A minibinder against a flowering-plant F-box protein

The starting design is a 65-residue minibinder that lays its first strand alongside a strand of the target, an F-box domain-containing protein from Mesangiospermae, and rests a helix on the neighbouring surface. All structures and outcomes here are computed predictions, untested by experiment.

Target sequence: MGASLSSQTEGTNRTGMRPGLGDIPEGCLACVFMNLTPPEICNLARLNRAFRGAASSDSIWVKKLPTNYQDLLNLLPPERYQNMSKKDIFALLSRPVPFDDGYKEVWLDRVTGRVCMAISAKGMAITGIDDRRYWNRVSTEESRFDINIITFRC

Starting binder: SNYLYALFMYDPDNETLYITLKGTLEKTPEAKKIFEAFRKAAIENGFEFAPEAKKIKIIVEIEEQ

Here is the predicted structure of the unmutated complex.
């Protein structure tokens, strides 16, 4: 056992917590990244080419996607995603996908990957909801309460 | 103008469904009745969205005009 146990013994300062994370083989980086959030992975991907390669691995991003992510993709035309990596699919689905005639939107939370949905009151079959004296359609301008969350289901 | 929508997020680690009720309502008895029906419908839609949820947390972010 002559391995350099002291992986921190670069004989120098301790500015790095680990000597050269960029020295880790790409496959080992994937194991590390599986325990990080999507923003954390993306931040590390900016540091060098090896990190960027590992951070793009489908094996990582399939774990970040919800089990039912194919149901979400089915709300989109296939040409929008048919050649995308799992990382790009995650990014695509992190933007609201409208369905149910625009009354509903679904997306992935960018930090947790949890499925989120927004439903306008018009999509809920509420007595009196069709009374235009009380309700405005916000499908173009006002539905931008930060995020236009009106969605559509297939 | 009145409008309402609900945001749903399911946290499987806590088995909790989060429902946020958002919108703008006039301060009239008619709008209040509609809001109560909306809240009930949002809970029902929430359980369709996340039928495995064991807890619900409801957050109300309604502006009254």
């Amino acid at each position: 056992m002559g391995a350099s146990l002291s992986s921190q013994t670069e004989g120098t300062n301790r500015t790095g917590m680990r000597p050269g994370l960029g020295d880790i083989p790409e496959g080992c980086l994937a194991c590390v990244f599986m325990n990080l959030t999507p923003p954390e992975i993306c931040n590390l991907a900016r540091l060098n080419r090896a990190f960027r390669g590992a951070a793009s691995s489908d094996s990582i991003w399939v774990k970040k996607l919800p089990t039912n992510y194919q149901d979400l993709l089915n709300l989109l035309p296939p040409e929008r995603y048919q050649n995308m990596s799992k990382k790009d699919i995650f990014a695509l689905l992190s933007r609201p996908v409208p369905f149910d005639d625009g009354y509903k939107e679904v997306w992935l939370d960018r930090v947790t990957g949890r499925v989120c949905m927004a439903i306008s009151a018009k999509g809920m079959a509420i007595t009196g909801i069709d009374d235009r004296r009380y309700w405005n359609r916000v499908s173009t301008e006002e539905s931008r309460f930060d995020i236009n969350i009106i969605t559509f289901r297939c | 103008s009145n409008y309402l929508y609900a945001l749903f997020m399911y946290d499987p680690d806590n088995e909790t469904l989060y429902i946020t009720l958002k919108g703008t309502l006039e301060k009239t008895p008619e709008a209040k009745k509609i809001f109560e029906a909306f809240r009930k419908a949002a809970i029902e839609n929430g359980f369709e969205f996340a039928p495995e949820a064991k807890k619900i947390k409801i957050i109300v972010e309604i502006e009254e005009q």

Binder residues L4, A6 and F8 make backbone hydrogen bonds to target A121, I119 and M117. L7 lies against target A118 and M9 against R114 and C116, while D11 and D13 form salt bridges with R114. From the binder's helix, F38, A41, A42, N45 and F49 cover a largely hydrophobic patch that includes target M117, I119, M124 and I126. Throughout, residues numbered above 100 are the target's. Each trial is made on the running best and compared with it.

The first trial is Y3L, and predicted binding goes down. The tyrosine only grazes target F145, but leucine finds no steady partner at all, and the binder shifts. So light a contact hardly explains the loss.

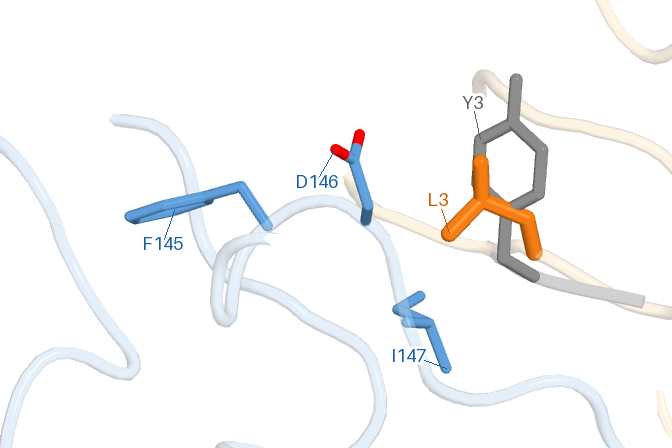
Y3L near target F145, D146 and I147, with the old binder laid onto the new pose; the old side chain is gray, the new one orange and the target blue. Each close-up shows one of several predicted models, with close polar atoms joined by dashes; the description keeps to bonds found in a majority of the models.

With A6M, modelled binding suffers badly, and no reliable pose emerges. A6 sits in the middle of the paired strand, its backbone bonded to target I119. I infer that there is little room here for more than a methyl group.

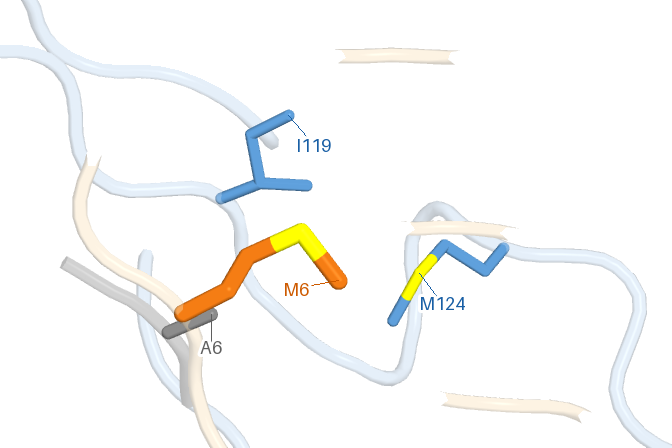
A6M with target I119 and M124.

The M9L variant is predicted to bind less strongly. Methionine lies against target R114 and C116, whereas leucine merely brushes these and V115, and the pose moves. A branched side chain may follow this surface less well than an unbranched one.

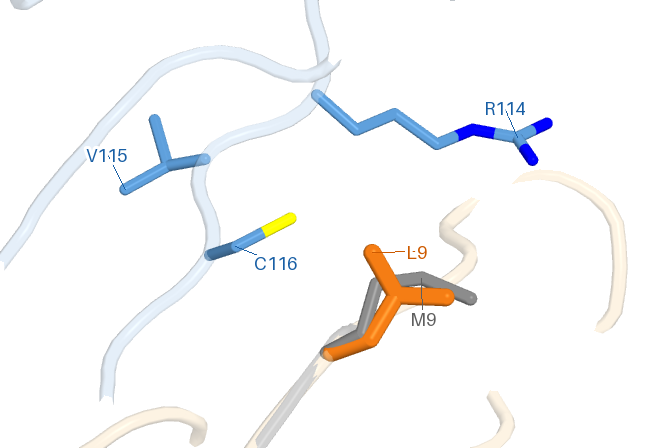
M9L with target R114, V115 and C116, the old binder laid onto the new pose.

S1D in the binder is expected to lower affinity. The terminal serine has no steady contact, and aspartate gains just a glancing one with target N136 as the binder moves. The new charge finds no evident partner, though the cause of the loss is unclear.

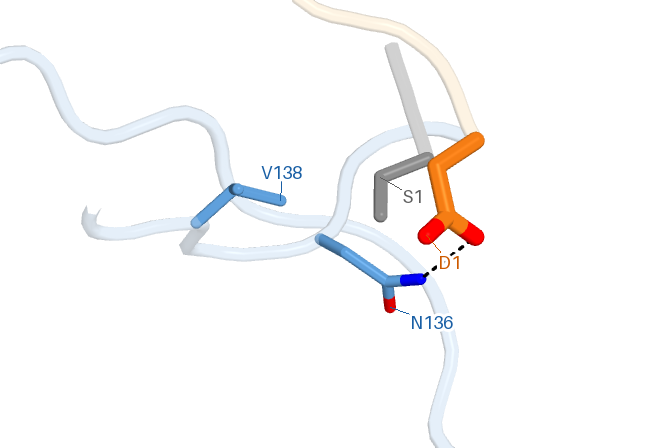
S1D with target N136 and V138.

For N2I together with A6R, predicted binding drops sharply, and the complex cannot be placed with confidence. N2 has no steady contact to lose, while A6 pairs with target I119. The two changes are not separated, but a long arginine fits the suspicion of crowding raised by A6M.

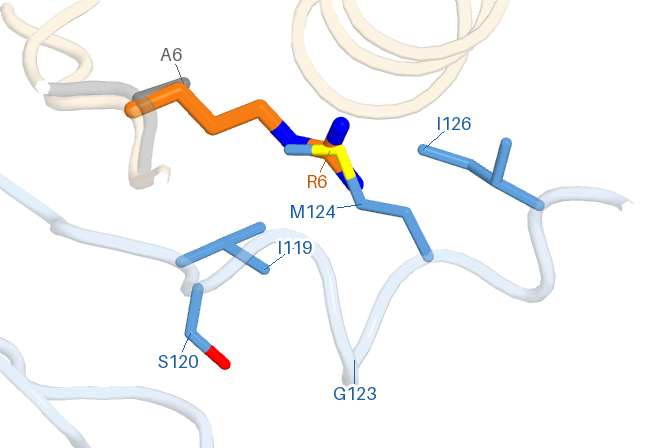
A6R with target I119, S120, G123, M124 and I126, the variant laid onto the earlier pose.

With L7N, F8L and E30R, computed binding is essentially unaffected. N7 keeps little of leucine's packing on target A118. L8 retains the backbone bond and the contacts with M117 and I119 but lets go of M124, while R30 newly rests against Y134. Gains and losses may cancel, and the starting design remains the running best.

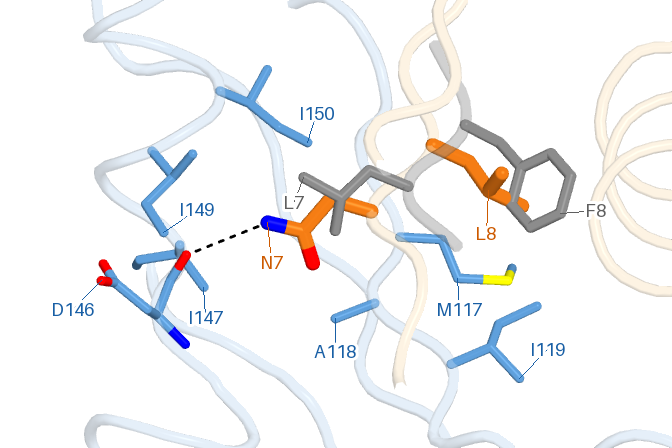
F8L and L7N with target M117, A118, I119 and nearby residues.

The variant with F8Y and E30L is predicted to bind less strongly, and its pose is uncertain. E30 has no steady target contact, but F8 nestles among target M117, I119 and M124. A hydroxyl could be costly in such greasy surroundings, although E30L may share the blame.

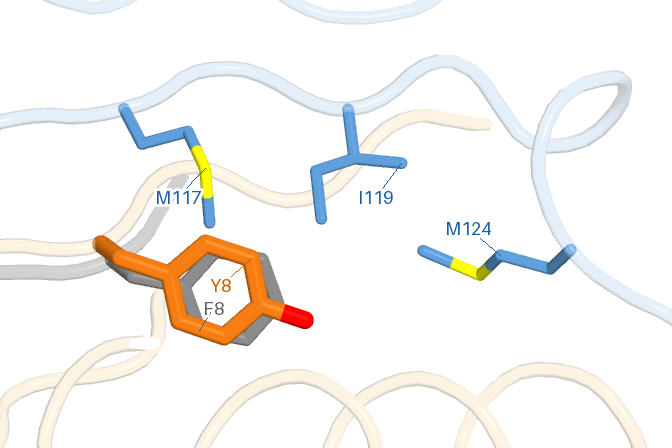
F8Y with target M117, I119 and M124.

F8M is expected to raise affinity. Methionine keeps the backbone bond to target M117 and the packing on I119, giving up the ring's packing on M117 and M124. Meanwhile binder Y10 gains a backbone hydrogen bond to V115. Perhaps the flexible side chain lets the strands pair over a longer stretch. This becomes the running best.

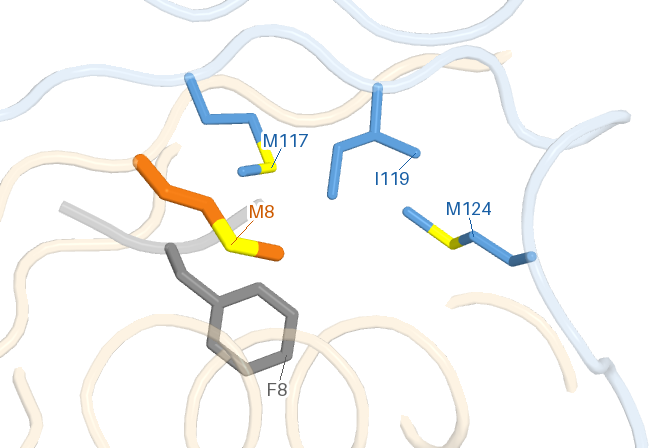
F8M with target M117, I119 and M124.

For E30D, N45E and V60T together, predicted binding goes up. In the running best, N45 only skims target K104, I119, M124 and A125. In the shifted pose, glutamate forms a salt bridge with K104 and lays its carbon chain against I119 and M124. Positions 30 and 60 make no steady target contact before or after, so N45E is the likeliest contributor, though it is not isolated. All three are carried forward.

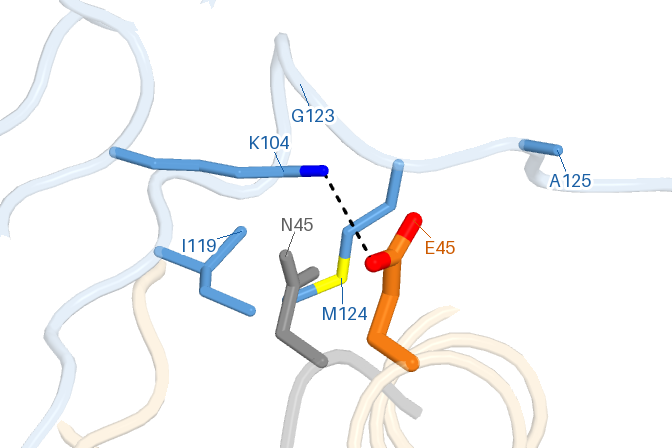
N45E with target K104, I119 and M124 among its neighbours.

With I34F, modelled binding is about the same. Isoleucine sits against target I129, Y134 and W135; phenylalanine keeps W135 and trades the others for I126, I150 and F152. As the binder moves, its N2 reaches F152 and F38 reaches I126, but E45 loses M124. This looks like an even exchange of packing, and I34 stays.

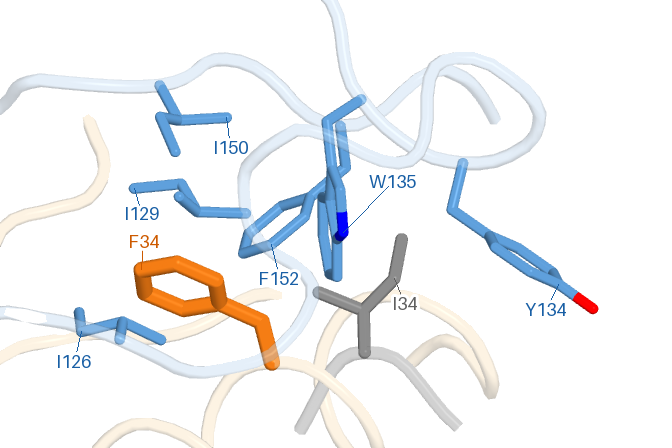
I34F with target I126, I129, Y134, W135, I150 and F152.

The D11S variant is predicted to bind far less strongly, and no dependable pose is found. Aspartate both lies against target R114 and forms a salt bridge with it. Serine is shorter and uncharged, so this lone change suggests that the charge pair helps anchor the end of the strand.

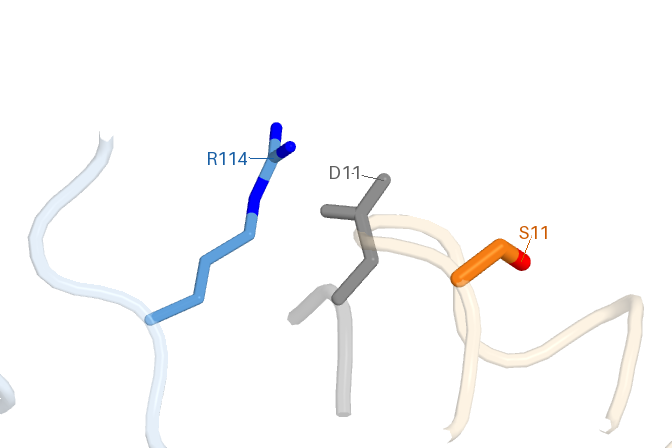
D11S with target R114, the variant laid onto the earlier pose.

N2W with L4Y is expected to lower affinity greatly. Position 2 leaves target Y134 for T151, and Y4 keeps the backbone bond to A121 but loses leucine's contact with W135. In the altered pose, binder F38 gains I126, but Y10 loses its bond to V115 and E45 its packing on M124. The added bulk may disturb the pairing as far as the strand's other end.

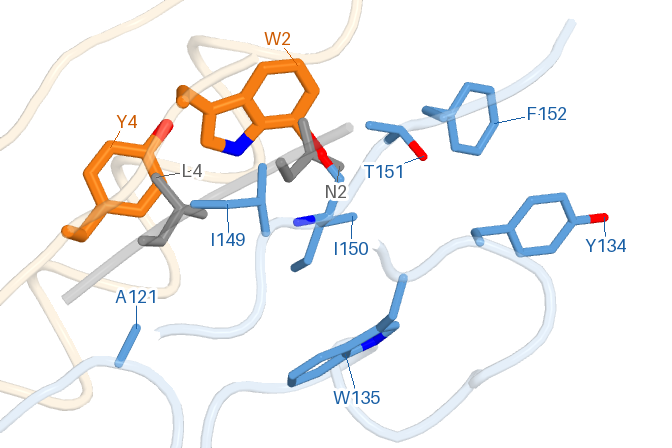
L4Y and N2W with target A121, Y134, W135, T151 and nearby residues.

For A6V, M9L and D11E, predicted binding falls steeply, with no trustworthy pose. The original residues pair with target I119, cover R114 and C116, and form a salt bridge with R114, respectively. Glutamate preserves the charge but alters its reach, valine enlarges position 6, and M9L has already fared poorly alone. Any of them could contribute.

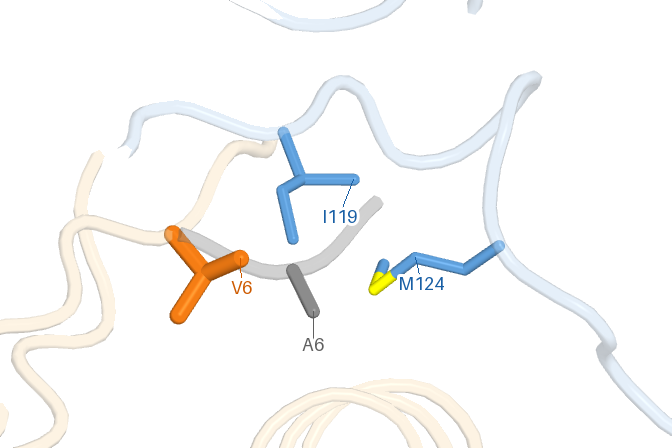
A6V with target I119 and M124.

With N2M and L4I, computed binding suffers heavily. M2 leaves target Y134 to lie on I150 and F152, with a backbone bond to I150. I4 keeps its bond to A121 but packs against A121 and I150 instead of W135. The binder shifts, its Y3 gaining I149 and I34 gaining F152. These added contacts apparently do not make up for leaving Y134 and W135.

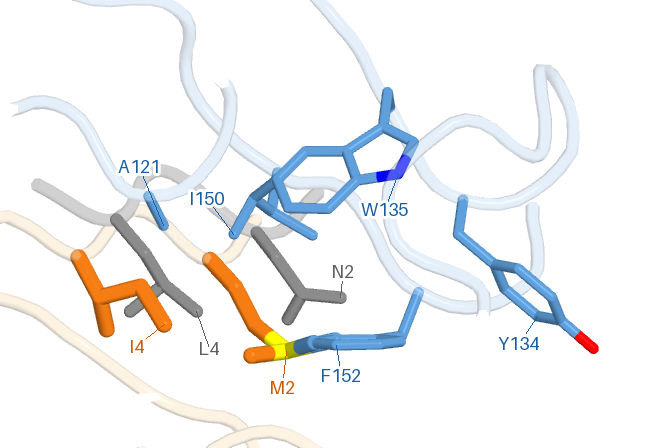
N2M and L4I with target A121, Y134, W135, I150 and F152.

The variant with Y5H, I34V and E44I is predicted to bind much less strongly. Histidine skims target I119, S120 and A121 just as tyrosine does, and I44 loses a faint contact with A125. The clearest difference in the shifted pose is that the shorter V34 no longer reaches I129, Y134 or W135, making it my main suspect.

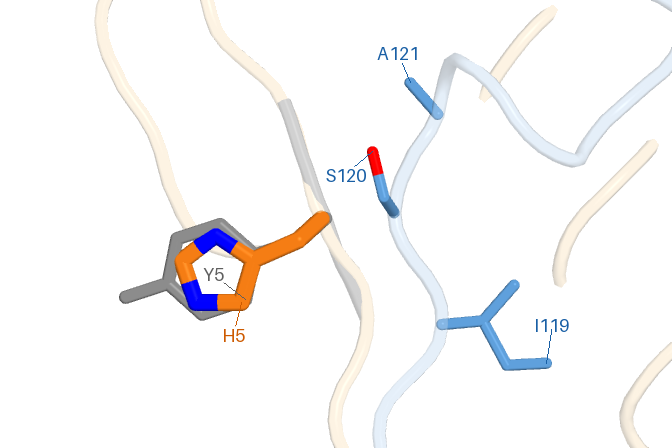
Y5H with target I119, S120 and A121, the old binder laid onto the new pose.

N2L with L7P is expected to reduce affinity sharply. The binder moves, L2 swaps packing on target Y134 for slight contact with V138 and I149, and P7 only brushes M117 and A118, where leucine packed against A118. Proline lacks an amide hydrogen and restricts the backbone, so it could well distort the strand.

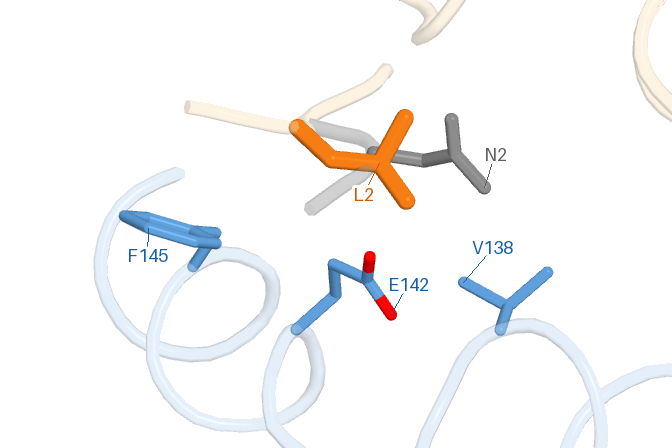
N2L with target V138, E142 and F145, the old binder laid onto the new pose.

For M9E and L17I, predicted binding goes up. Glutamate preserves methionine's packing on target R114 and C116 and adds a salt bridge to R114, which seems to outweigh the like charge of nearby D109. Position 17 makes no steady target contact either way, though an indirect effect is possible. At the binder's tip, S1 gains a hydrogen bond to N136 and N2 a backbone bond to it. Both changes join the running best.

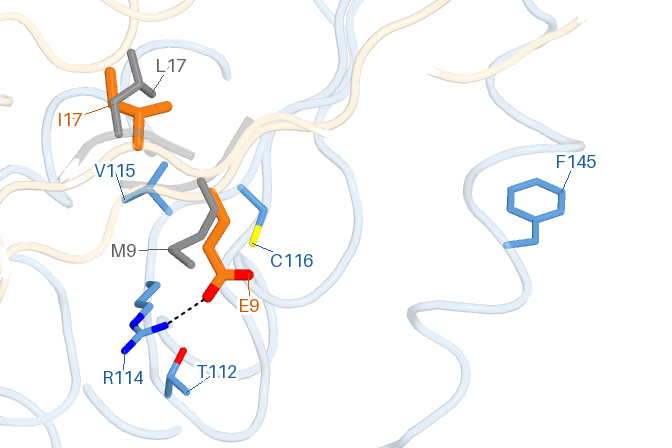
M9E and L17I with target R114, C116 and nearby residues.

With L4N, M8I and I34V, modelled binding suffers severely, and the pose is unresolved. In the running best, L4 and I34 both touch target W135, I34 also touches Y134, and M8 rests on I119. A polar residue at 4 and a shorter one at 34 could weaken the aromatic contacts, while branching at 8 might hinder pairing. Their effects cannot be separated.

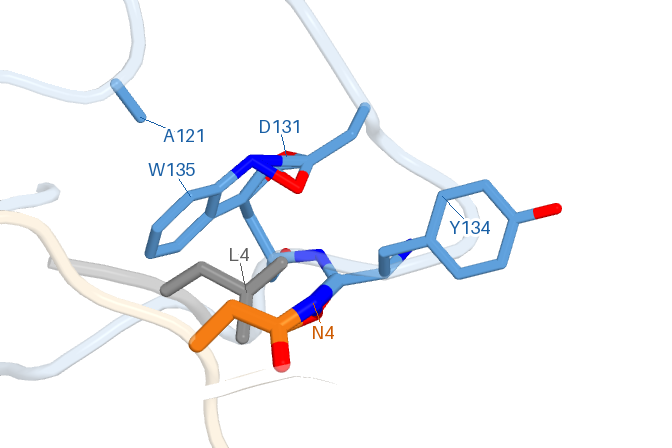
L4N with target A121, D131, Y134 and W135.

The variant with M8F, E9M and E45N is predicted to bind far less strongly. These restore the starting residues. F8 regains packing on target M117 and M124, and M9 and N45 keep their packing, but their salt bridges to R114 and K104 are gone. The pose shifts, S1 and N2 release N136, and L4 leaves W135. This supports the value of M8, E9 and E45 as a group.

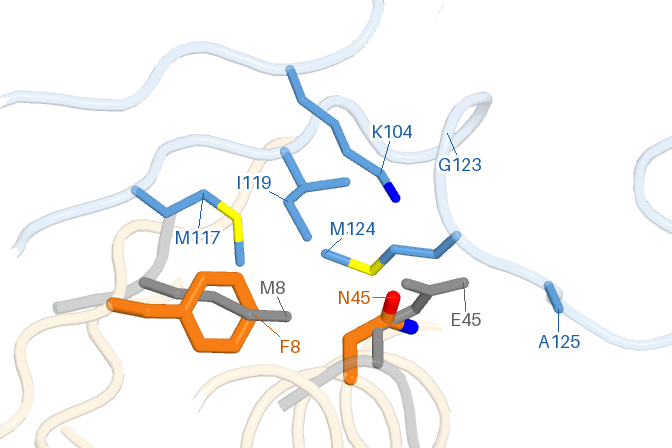
M8F and E45N with target K104, M117, I119, M124 and nearby residues.

The best design overall carries F8M, M9E, L17I, E30D, N45E and V60T. It is predicted to bind far better than the start, with a confidently modelled interface.

Final binder: SNYLYALMEYDPDNETIYITLKGTLEKTPDAKKIFEAFRKAAIEEGFEFAPEAKKIKIITEIEEQ

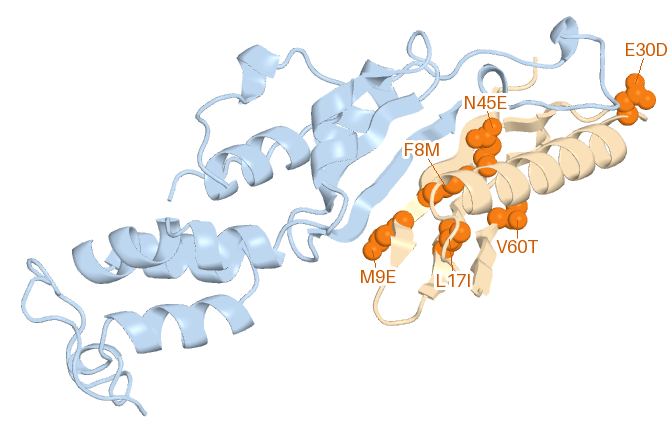
The final complex, with the target pale blue, the binder pale orange and the side chains that differ from the start as orange spheres.

For this target, the predictions favor an extended strand whose positions 4, 6, 8 and 10 bond through the backbone to target A121, I119, M117 and V115. They favor alanine at 6, flexible methionine at 8, and leucine at 4 against W135. They also favor acids facing the target's basic residues: D11 and E9 at R114, and E45 at K104, with the glutamates offering packing as well as charge.

On the helix, position 34 appears to need a hydrophobe large enough to reach W135, with isoleucine and phenylalanine doing about equally well. F38, A41, A42 and F49 cover the hydrophobic patch, though none was varied. At the tip, the favored design keeps polar S1 and N2 bonded to N136, with Y3 against N136 and V138.

The predictions argue against enlarging position 6, putting serine at 11, leucine at 3 or 9, or aspartate at 1. On evidence from combined changes only, they also discourage hydrophobes at 2, replacing L4, proline at 7, tyrosine or isoleucine at 8, and valine at 34. Extra contacts around target I150 and F152 bring no predicted gain in these trials.